User: The target is a TFIIS-type domain-containing protein from a Candidatus Aenigmatarchaeota archaeon.

Target sequence: MTLEYITMREMENSKGEVKGRIRIMKTKEETSAMVDITCPECGYNEKRREEWREPFVTGLKMKQAFFLKCSKCAYSVKMLKLKKEAAKKAKAAKK

Starting antibody Fv, numbered sequentially along each chain: VH: EVQLVESGGGLVQPGGSLRLSCAASGLTSGDSYYSWVRQAPGKGLEWVSVFGYLGFTNNADSVKGRFTISRDNSKNTLYLQMNSLRAEDTAVYYCARHDFSEGEYVWGQGTTVTVSS VL: DIQMTQSPSSLSASVGDRVTITCRASQSVHLWLNWYQQKPGKAPKLLIYAASILSSGVPSRFSGSGSGTDFTLTISSLQPEDFAIYYCQEDWSSGYGATFGPGTKVDIK

In silico complex, binder last:
């Protein structure tokens, strides 16, 4: 198995509390990624497969992103695939 | 290079408290996680607690309600507050910093906690 | 909760031997499996993460394989400095690096 992509990210709820977490692992051999998400709003945790294409992987080039929804509540998140680009966006949002 | 130095270990009575410190050079607010891992004499490794880069925390069930992990950003220092100590908490406590996506794991030298009458 | 087992619990081998250590998880951890080396009186050192990816600075004689529940650490040609205890660790659980295996002691003859 050859690793293509891996990330682990923390997420704030609407109150600004760091209650969420997401982990994504994709191998080159598989067409789907393993996703482990803990919803920052409701706390629901699940591990599931997401196909490595639209709607999960969206956008182009340096603006590629993941789109994920909570299976239990209305929470959704769009996060930049490139770790350094996501960090820049997070710093700008704290302004 | 990141270096981690643990301190605050010692001998304590059952029911007592200790606060462990992990001083880090080069702590970042980026995507690195910190953890406490312990090793009882002659035994294997046991994960204890984690502190995420935005402040996510989680504790092992064996210490939940008794141990609290925290960080002082101004001092680049991670803490483990240990309350209601038991004999089974006797161990060398390691602080570790890891970035899973980069394969970088740094461990301190450990600090020894002995819980005995 | 995930239980981790390792086999063998200990072994002795000669310099130059191929050594294989196995790790089994009670349920699938996909590729979220790490291997550590710990020498007497020292902190653990990461060898392999994501089941097969060699950590920076680790000699190429170390390799990892497996996915799901069954994982293998291989030392292709054992060296005197490889005397240590080797631990696997699953990183799939809700905690970061939640469960370690019990360890495999490698003695050099």
């Amino acid at each position: 198995m050859t690793l293509e992509y891996i990330t682990m990210r923390e997420m704030e709820n609407s109150k600004g509390e760091v209650k969420g977490r997401i982990r994504i692992m994709k191998t080159k051999e598989e067409t789907s990624a393993m996703v482990d998400i803990t919803c920052p709003e409701c706390g629901y945790n699940e591990k599931r497969r997401e196909e490595w294409r639209e709607p999960f992987v969206t956008g182009l080039k340096m603006k590629q992103a993941f789109f994920l929804k909570c299976s239990k509540c209305a929470y959704s998140v769009k996060m930049l695939k490139l770790k350094k680009e996501a960090a820049k966006k997070a710093k700008a949002a704290k302004k | 290079e990141v270096q981690l130095v643990e301190s605050g270990g010692g001998l304590v009575q059952p029911g007592g408290s200790l606060r462990l410190s992990c001083a880090a050079s080069g702590l970042t607010s980026g995507d690195s996680y910190y953890s406490w891992v312990r090793q009882a004499p002659g035994k294997g490794l046991e994960w204890v607690s984690v502190f995420g880069y935005l402040g996510f925390t989680n504790n092992a069930d064996s210490v939940k309600g008794r141990f609290t992990i925290s960080r002082d950003n101004s001092k680049n220092t991670l803490y483990l507050q240990m309350n209601s100590l038991r004999a089974e908490d006797t161990a060398v406590y390691y602080c570790a910093r890891h970035d899973f996506s980069e394969g970088e794991y740094v461990w301190g030298q450990g600090t020894t906690v002995t819980v005995s009458s | 909760d995930i239980q981790m087992t390792q086999s063998p619990s200990s072994l002795s081998a000669s310099v130059g031997d191929r050594v294989t250590i196995t790790c089994r998880a009670s349920q699938s951890v996909h590729l979220w499996l790490n291997w550590y080396q710990q020498k007497p009186g020292k902190a653990p050192k990461l060898l392999i993460y994501a089941a097969s990816i060699l950590s920076s600075g680790v000699p190429s004689r170390f390799s990892g394989s497996g996915s799901g529940t069954d994982f293998t650490l291989t030392i292709s040609s054992l060296q005197p400095e490889d005397f240590a205890i080797y631990y696997c660790q699953e990183d799939w659980s809700s905690g970061y690096g939640a469960t370690f295996g019990p360890g495999t002691k490698v003695d050099i003859k």

Model: All structures and effects on binding discussed here are computed rather than measured.

User: What happens with heavy Y33->W and heavy S101->D?

Model: Heavy Y33 rests against target M8, and heavy S101 hydrogen-bonds to target K83. This candidate is expected to be a much stronger binder and becomes the current lead. The tryptophan spans target M8, R9 and E10, while the aspartate hydrogen-bonds to target T7 and the M8 backbone and forms a salt bridge with K83. Broader packing and added polar bonds may both contribute.

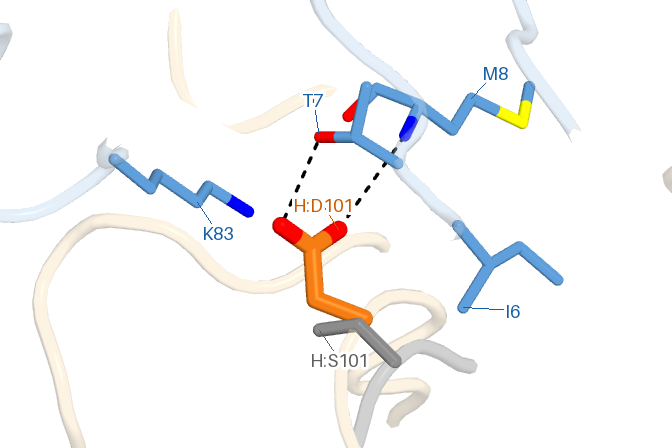
Heavy S101->D beside target T7, M8 and K83, with the old side chain gray, the new one orange and target residues blue. The close-ups each come from a single predicted structure, whose polar contacts are dashed; the description keeps to bonds found in a majority of the models.

User: How about heavy G55->N with light W32->D?

Model: Heavy G55 bonds through its backbone to target E10, and light W32 covers target I6, R23 and M25. The calculation strongly disfavors the pair. No reliable structure emerges, but the loop may need glycine's flexibility, or aspartate may suit the largely nonpolar patch poorly.

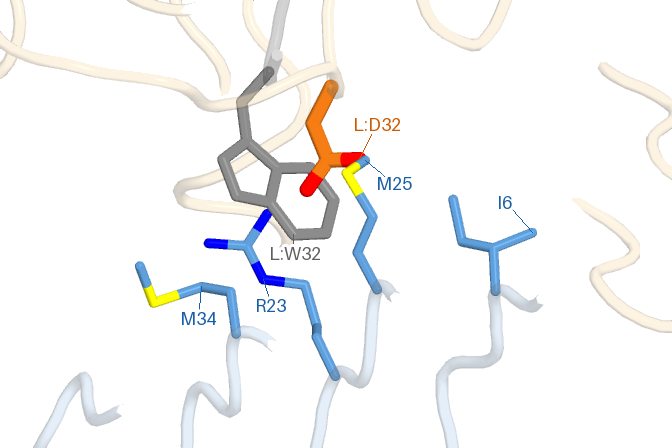
Light W32->D, overlaid on the lead's pose, near target I6, R23 and M25.

User: And heavy F100->N with light L31->F?

Model: Heavy F100 touches target M8, while light L31 meets target M1 and M25. These changes are expected to reduce affinity. The binder shifts, the asparagine makes backbone bonds to target T7 and M8, and the new phenylalanine reaches only M25. Lost methionine packing may outweigh the added bonds.

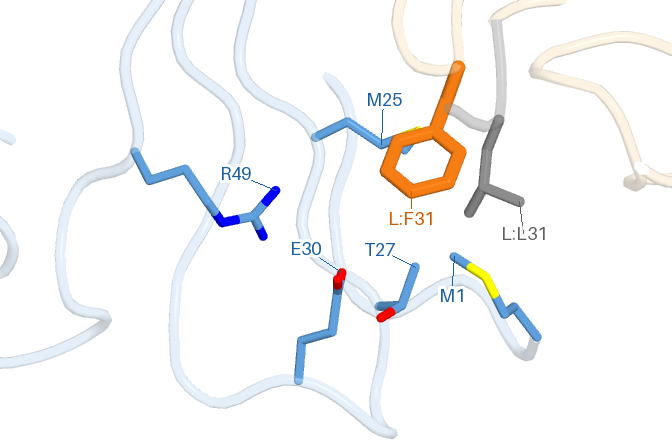
Light L31->F near target M1, M25 and T27.

User: What do heavy D31->W and light W32->F do?

Model: Heavy D31 lies against target K83, and light W32 against target I6, R23 and M25. Predicted affinity is essentially unchanged, so the current lead stays. The tryptophan adds target R9 and A87, and the phenylalanine trades target I6 for M34. The extra contact brings no evident net benefit.

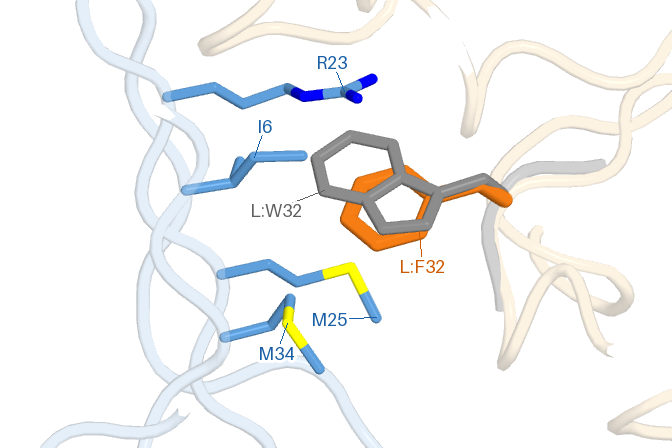
Light W32->F among target I6, R23, M25 and M34.

User: What about heavy G55->F and heavy F100->V?

Model: The glycine's backbone bonds to target E10, and heavy F100 leans on target M8. A much weaker binder is expected. Its placement is uncertain, so crowding of the glycine's loop and reduced reach toward target M8 are only possible explanations.

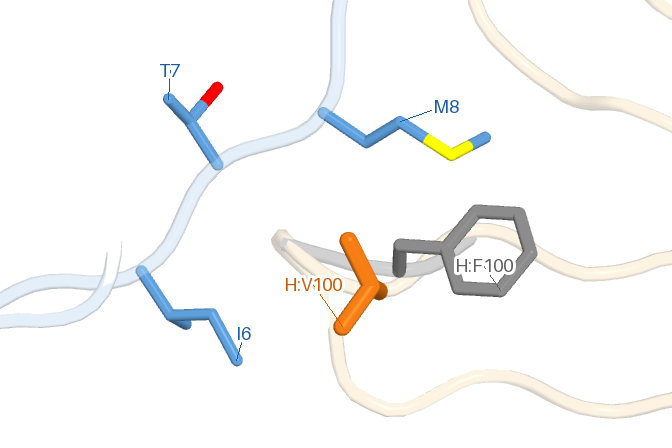
Heavy F100->V beside target I6, T7 and M8.

User: How do heavy F56->N and heavy D101->W fare?

Model: Heavy F56 lies across target E10, K19, G20 and R21, while heavy D101 engages target T7, M8 and K83. This candidate is heavily disfavored by the calculation. There is no dependable structure, though tryptophan's inability to replace the carboxylate's bonds is a plausible cause.

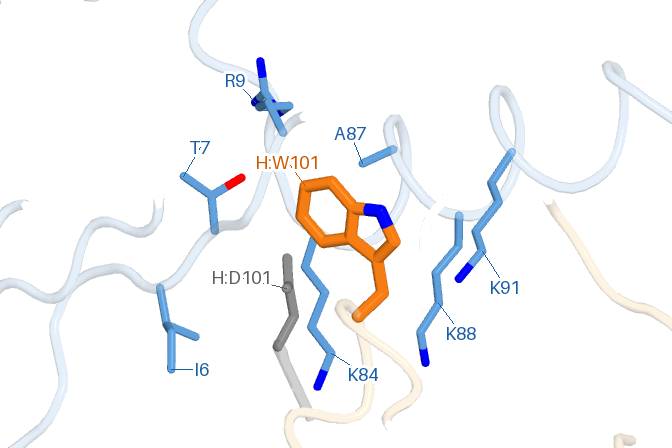
Heavy D101->W with target I6, T7, R9 and K84.

User: What if heavy F100->N comes with light L31->I?

Model: Heavy F100 contacts target M8, and light L31 contacts target M1 and M25. Affinity is expected to fall. The asparagine bonds backbone to backbone with target M8, the isoleucine swaps target M25 for T27, and heavy D101 loses its salt bridge and M8 bond. Both candidates carrying this asparagine suffer, which suggests the ring matters without isolating it.

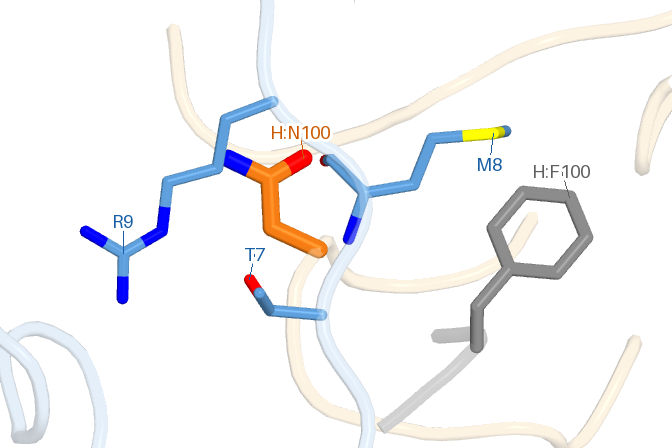
Heavy F100->N near target T7, M8 and R9, with the earlier binder overlaid on the new pose.

User: And heavy D101->P with light W32->Y?

Model: The aspartate bonds to target T7, M8 and K83, and the tryptophan sits on target I6, R23 and M25. The calculation disfavors this combination. Proline touches only target I6, while tyrosine keeps R23 and M25. Losing the aspartate's polar bonds probably contributes.

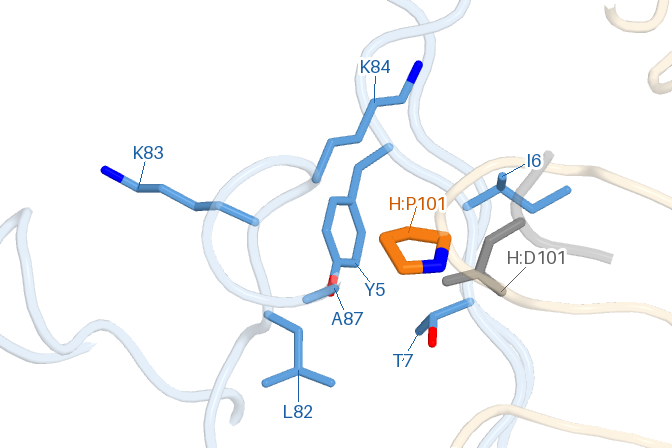
Heavy D101->P near target I6, T7 and K83.

User: What comes of heavy G55->M and light Y96->A?

Model: Heavy G55 has its backbone bond to target E10, while light Y96 touches target M8 and hydrogen-bonds to R21. The pair is expected to reduce affinity sharply. As with the other replacements of this glycine, no trustworthy arrangement results. That hints at a need for glycine, though removing the tyrosine ring could also hurt.

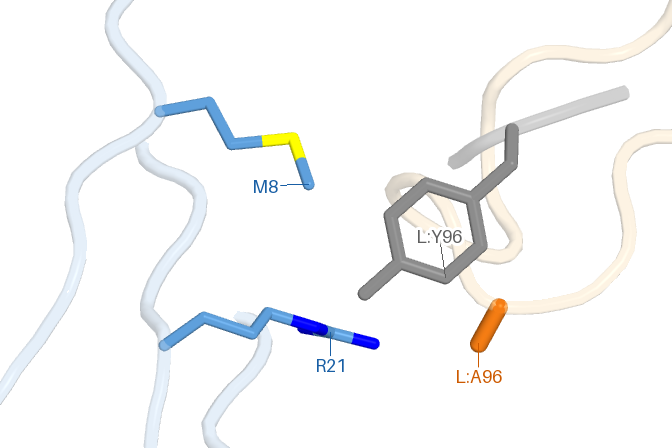
Light Y96->A, overlaid on the lead's pose, beside target M8 and R21.

User: How about heavy F56->Y and light L31->T?

Model: Heavy F56 covers target E10 and K19 through R21, and light L31 bridges target M1 and M25. This is expected to be a weaker binder. Tyrosine preserves the ring's contacts but threonine loses target M25, so the smaller, more polar light residue seems the likelier cause.

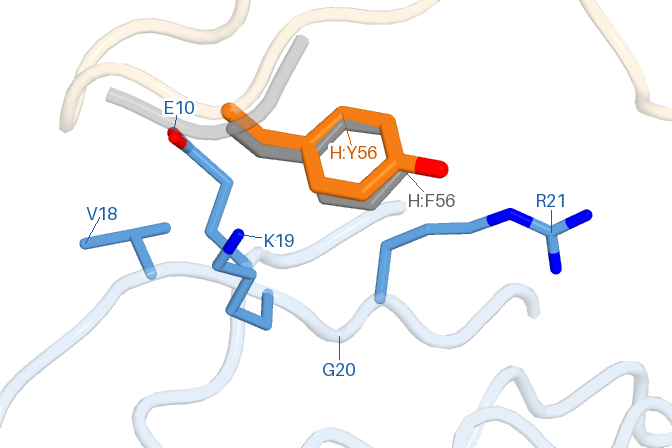
Heavy F56->Y alongside target E10, K19, G20 and R21.

User: What about light H30->Y with light W92->F?

Model: Light H30 hydrogen-bonds to target E30. Light W92 rests on target M34 and K47, with backbone bonds to R23 and K47. The calculation favors this candidate, making it the current lead. Tyrosine keeps the E30 bond and adds target M25 and M34. Phenylalanine gives up M34, which light W32 now reaches along with target D36. Fuller aromatic coverage of the methionines may explain the gain.

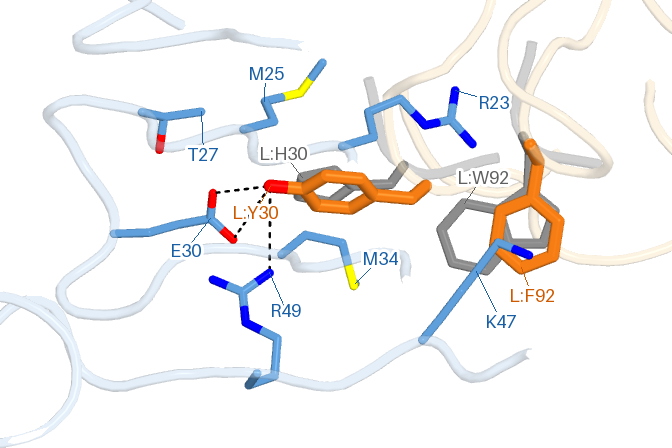
Light H30->Y and light W92->F among target M25, E30, M34 and K47.

User: What follows from heavy L54->Y and light F92->D?

Model: Heavy L54 touches target E10 and V18, while light F92 lies on target K47 and makes backbone bonds to R23 and K47. Reduced affinity is expected. Tyrosine keeps the leucine's contacts, and aspartate leaves target K47 for a salt bridge with R21. Heavy G55 and F56 lose their bonds to target E10, perhaps costing more than the bridge returns.

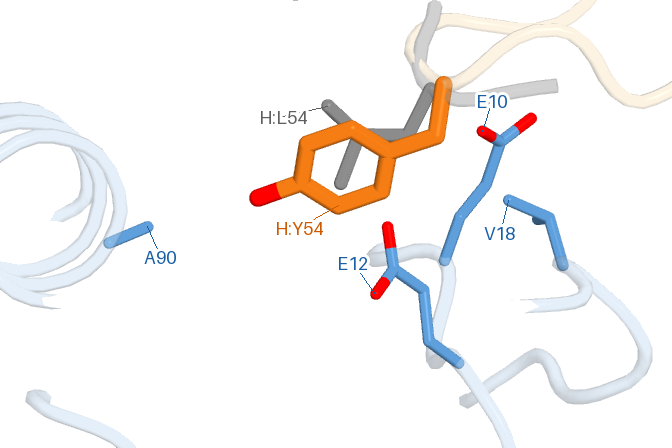
Heavy L54->Y near target E10, E12 and V18.

User: And heavy Y53->D with heavy F56->G?

Model: Both old residues bond through their backbones to target E10, and heavy F56 also covers target K19 through R21. The changes are expected to enhance affinity, and both enter the current lead. The backbone bonds survive, while the aspartate nestles against target R9 and E10, bonds to the E10 backbone and pairs with K83. These gains may offset the like charge of nearby E10, and the ring appears dispensable here.

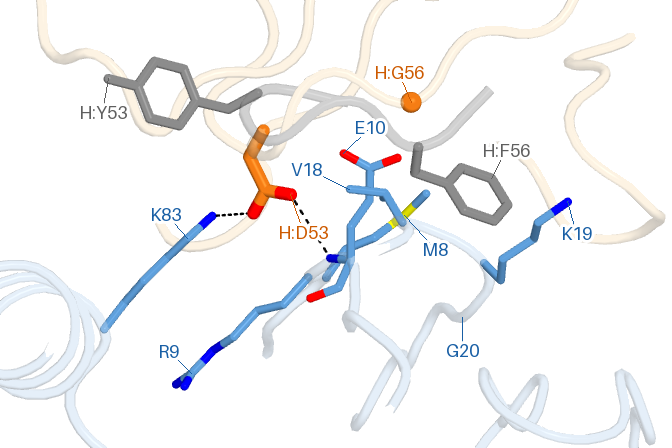
Heavy Y53->D and heavy F56->G with target R9, E10, G20 and K83.

User: What do heavy G56->F and heavy D101->S do?

Model: Heavy G56 bonds to target E10, and heavy D101 now holds target T7 and M8. The calculation strongly disfavors restoring these starting residues. Phenylalanine regains its former contacts, but serine only grazes target I6, and heavy W33 loses its target M8 bond and R9 contact. Losing the aspartate probably matters, as every candidate that removes it fares worse.

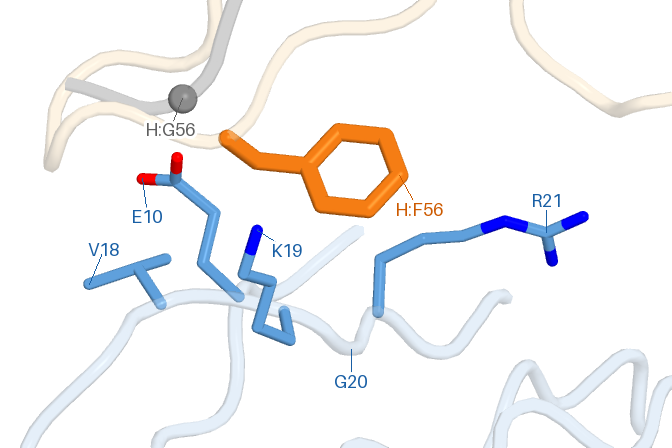
Heavy G56->F beside target E10, K19, G20 and R21.

User: How do heavy G103->A and light I53->T fare?

Model: Heavy G103 has no consistent target contact, and light I53 touches target M1 and L3. Expected affinity is about the same, so the current lead stands. Alanine likewise finds no steady partner and threonine merely brushes target L3, suggesting that this patch contributes little.

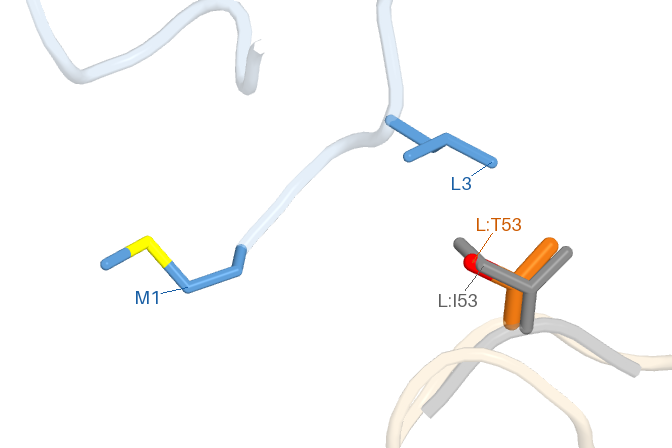
Light I53->T near target M1 and L3.

User: Which design is best overall, and what does this target want?

Model: The best carries heavy Y33->W, Y53->D, F56->G and S101->D with light H30->Y and W92->F. It is expected to be a much stronger binder than the starting antibody, and its interface is confidently modelled.

Final sequence: VH: EVQLVESGGGLVQPGGSLRLSCAASGLTSGDSWYSWVRQAPGKGLEWVSVFGDLGGTNNADSVKGRFTISRDNSKNTLYLQMNSLRAEDTAVYYCARHDFDEGEYVWGQGTTVTVSS VL: DIQMTQSPSSLSASVGDRVTITCRASQSVYLWLNWYQQKPGKAPKLLIYAASILSSGVPSRFSGSGSGTDFTLTISSLQPEDFAIYYCQEDFSSGYGATFGPGTKVDIK

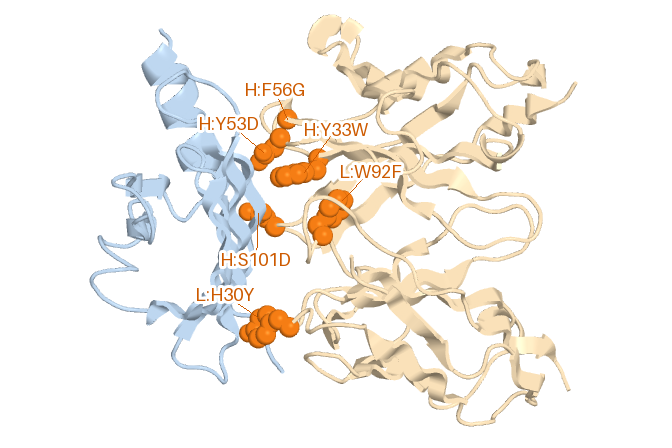
The final complex, with the target pale blue, the binder pale orange and side chains that differ from the start as orange spheres.

Because the changes come in pairs, individual preferences are inferences. Along the target strand from T7 to E10, the predictions favor large aromatics at heavy 33 and 100 against target M8, and aspartates at heavy 53 and 101 that bond to the strand's backbone, with one also pairing with target K83. The backbone of heavy 53 to 56 grips target E10, with glycine favored at heavy 55 and sufficient at 56.

Around target M1, M25 and M34, the predictions favor aromatics at light 30 and 32 and leucine at light 31, while phenylalanine at light 92 supplies backbone bonds to target R21 and R23. They disfavor candidates that replace heavy G55, F100 or D101, alter light L31, or put aspartate at light 32 or 92.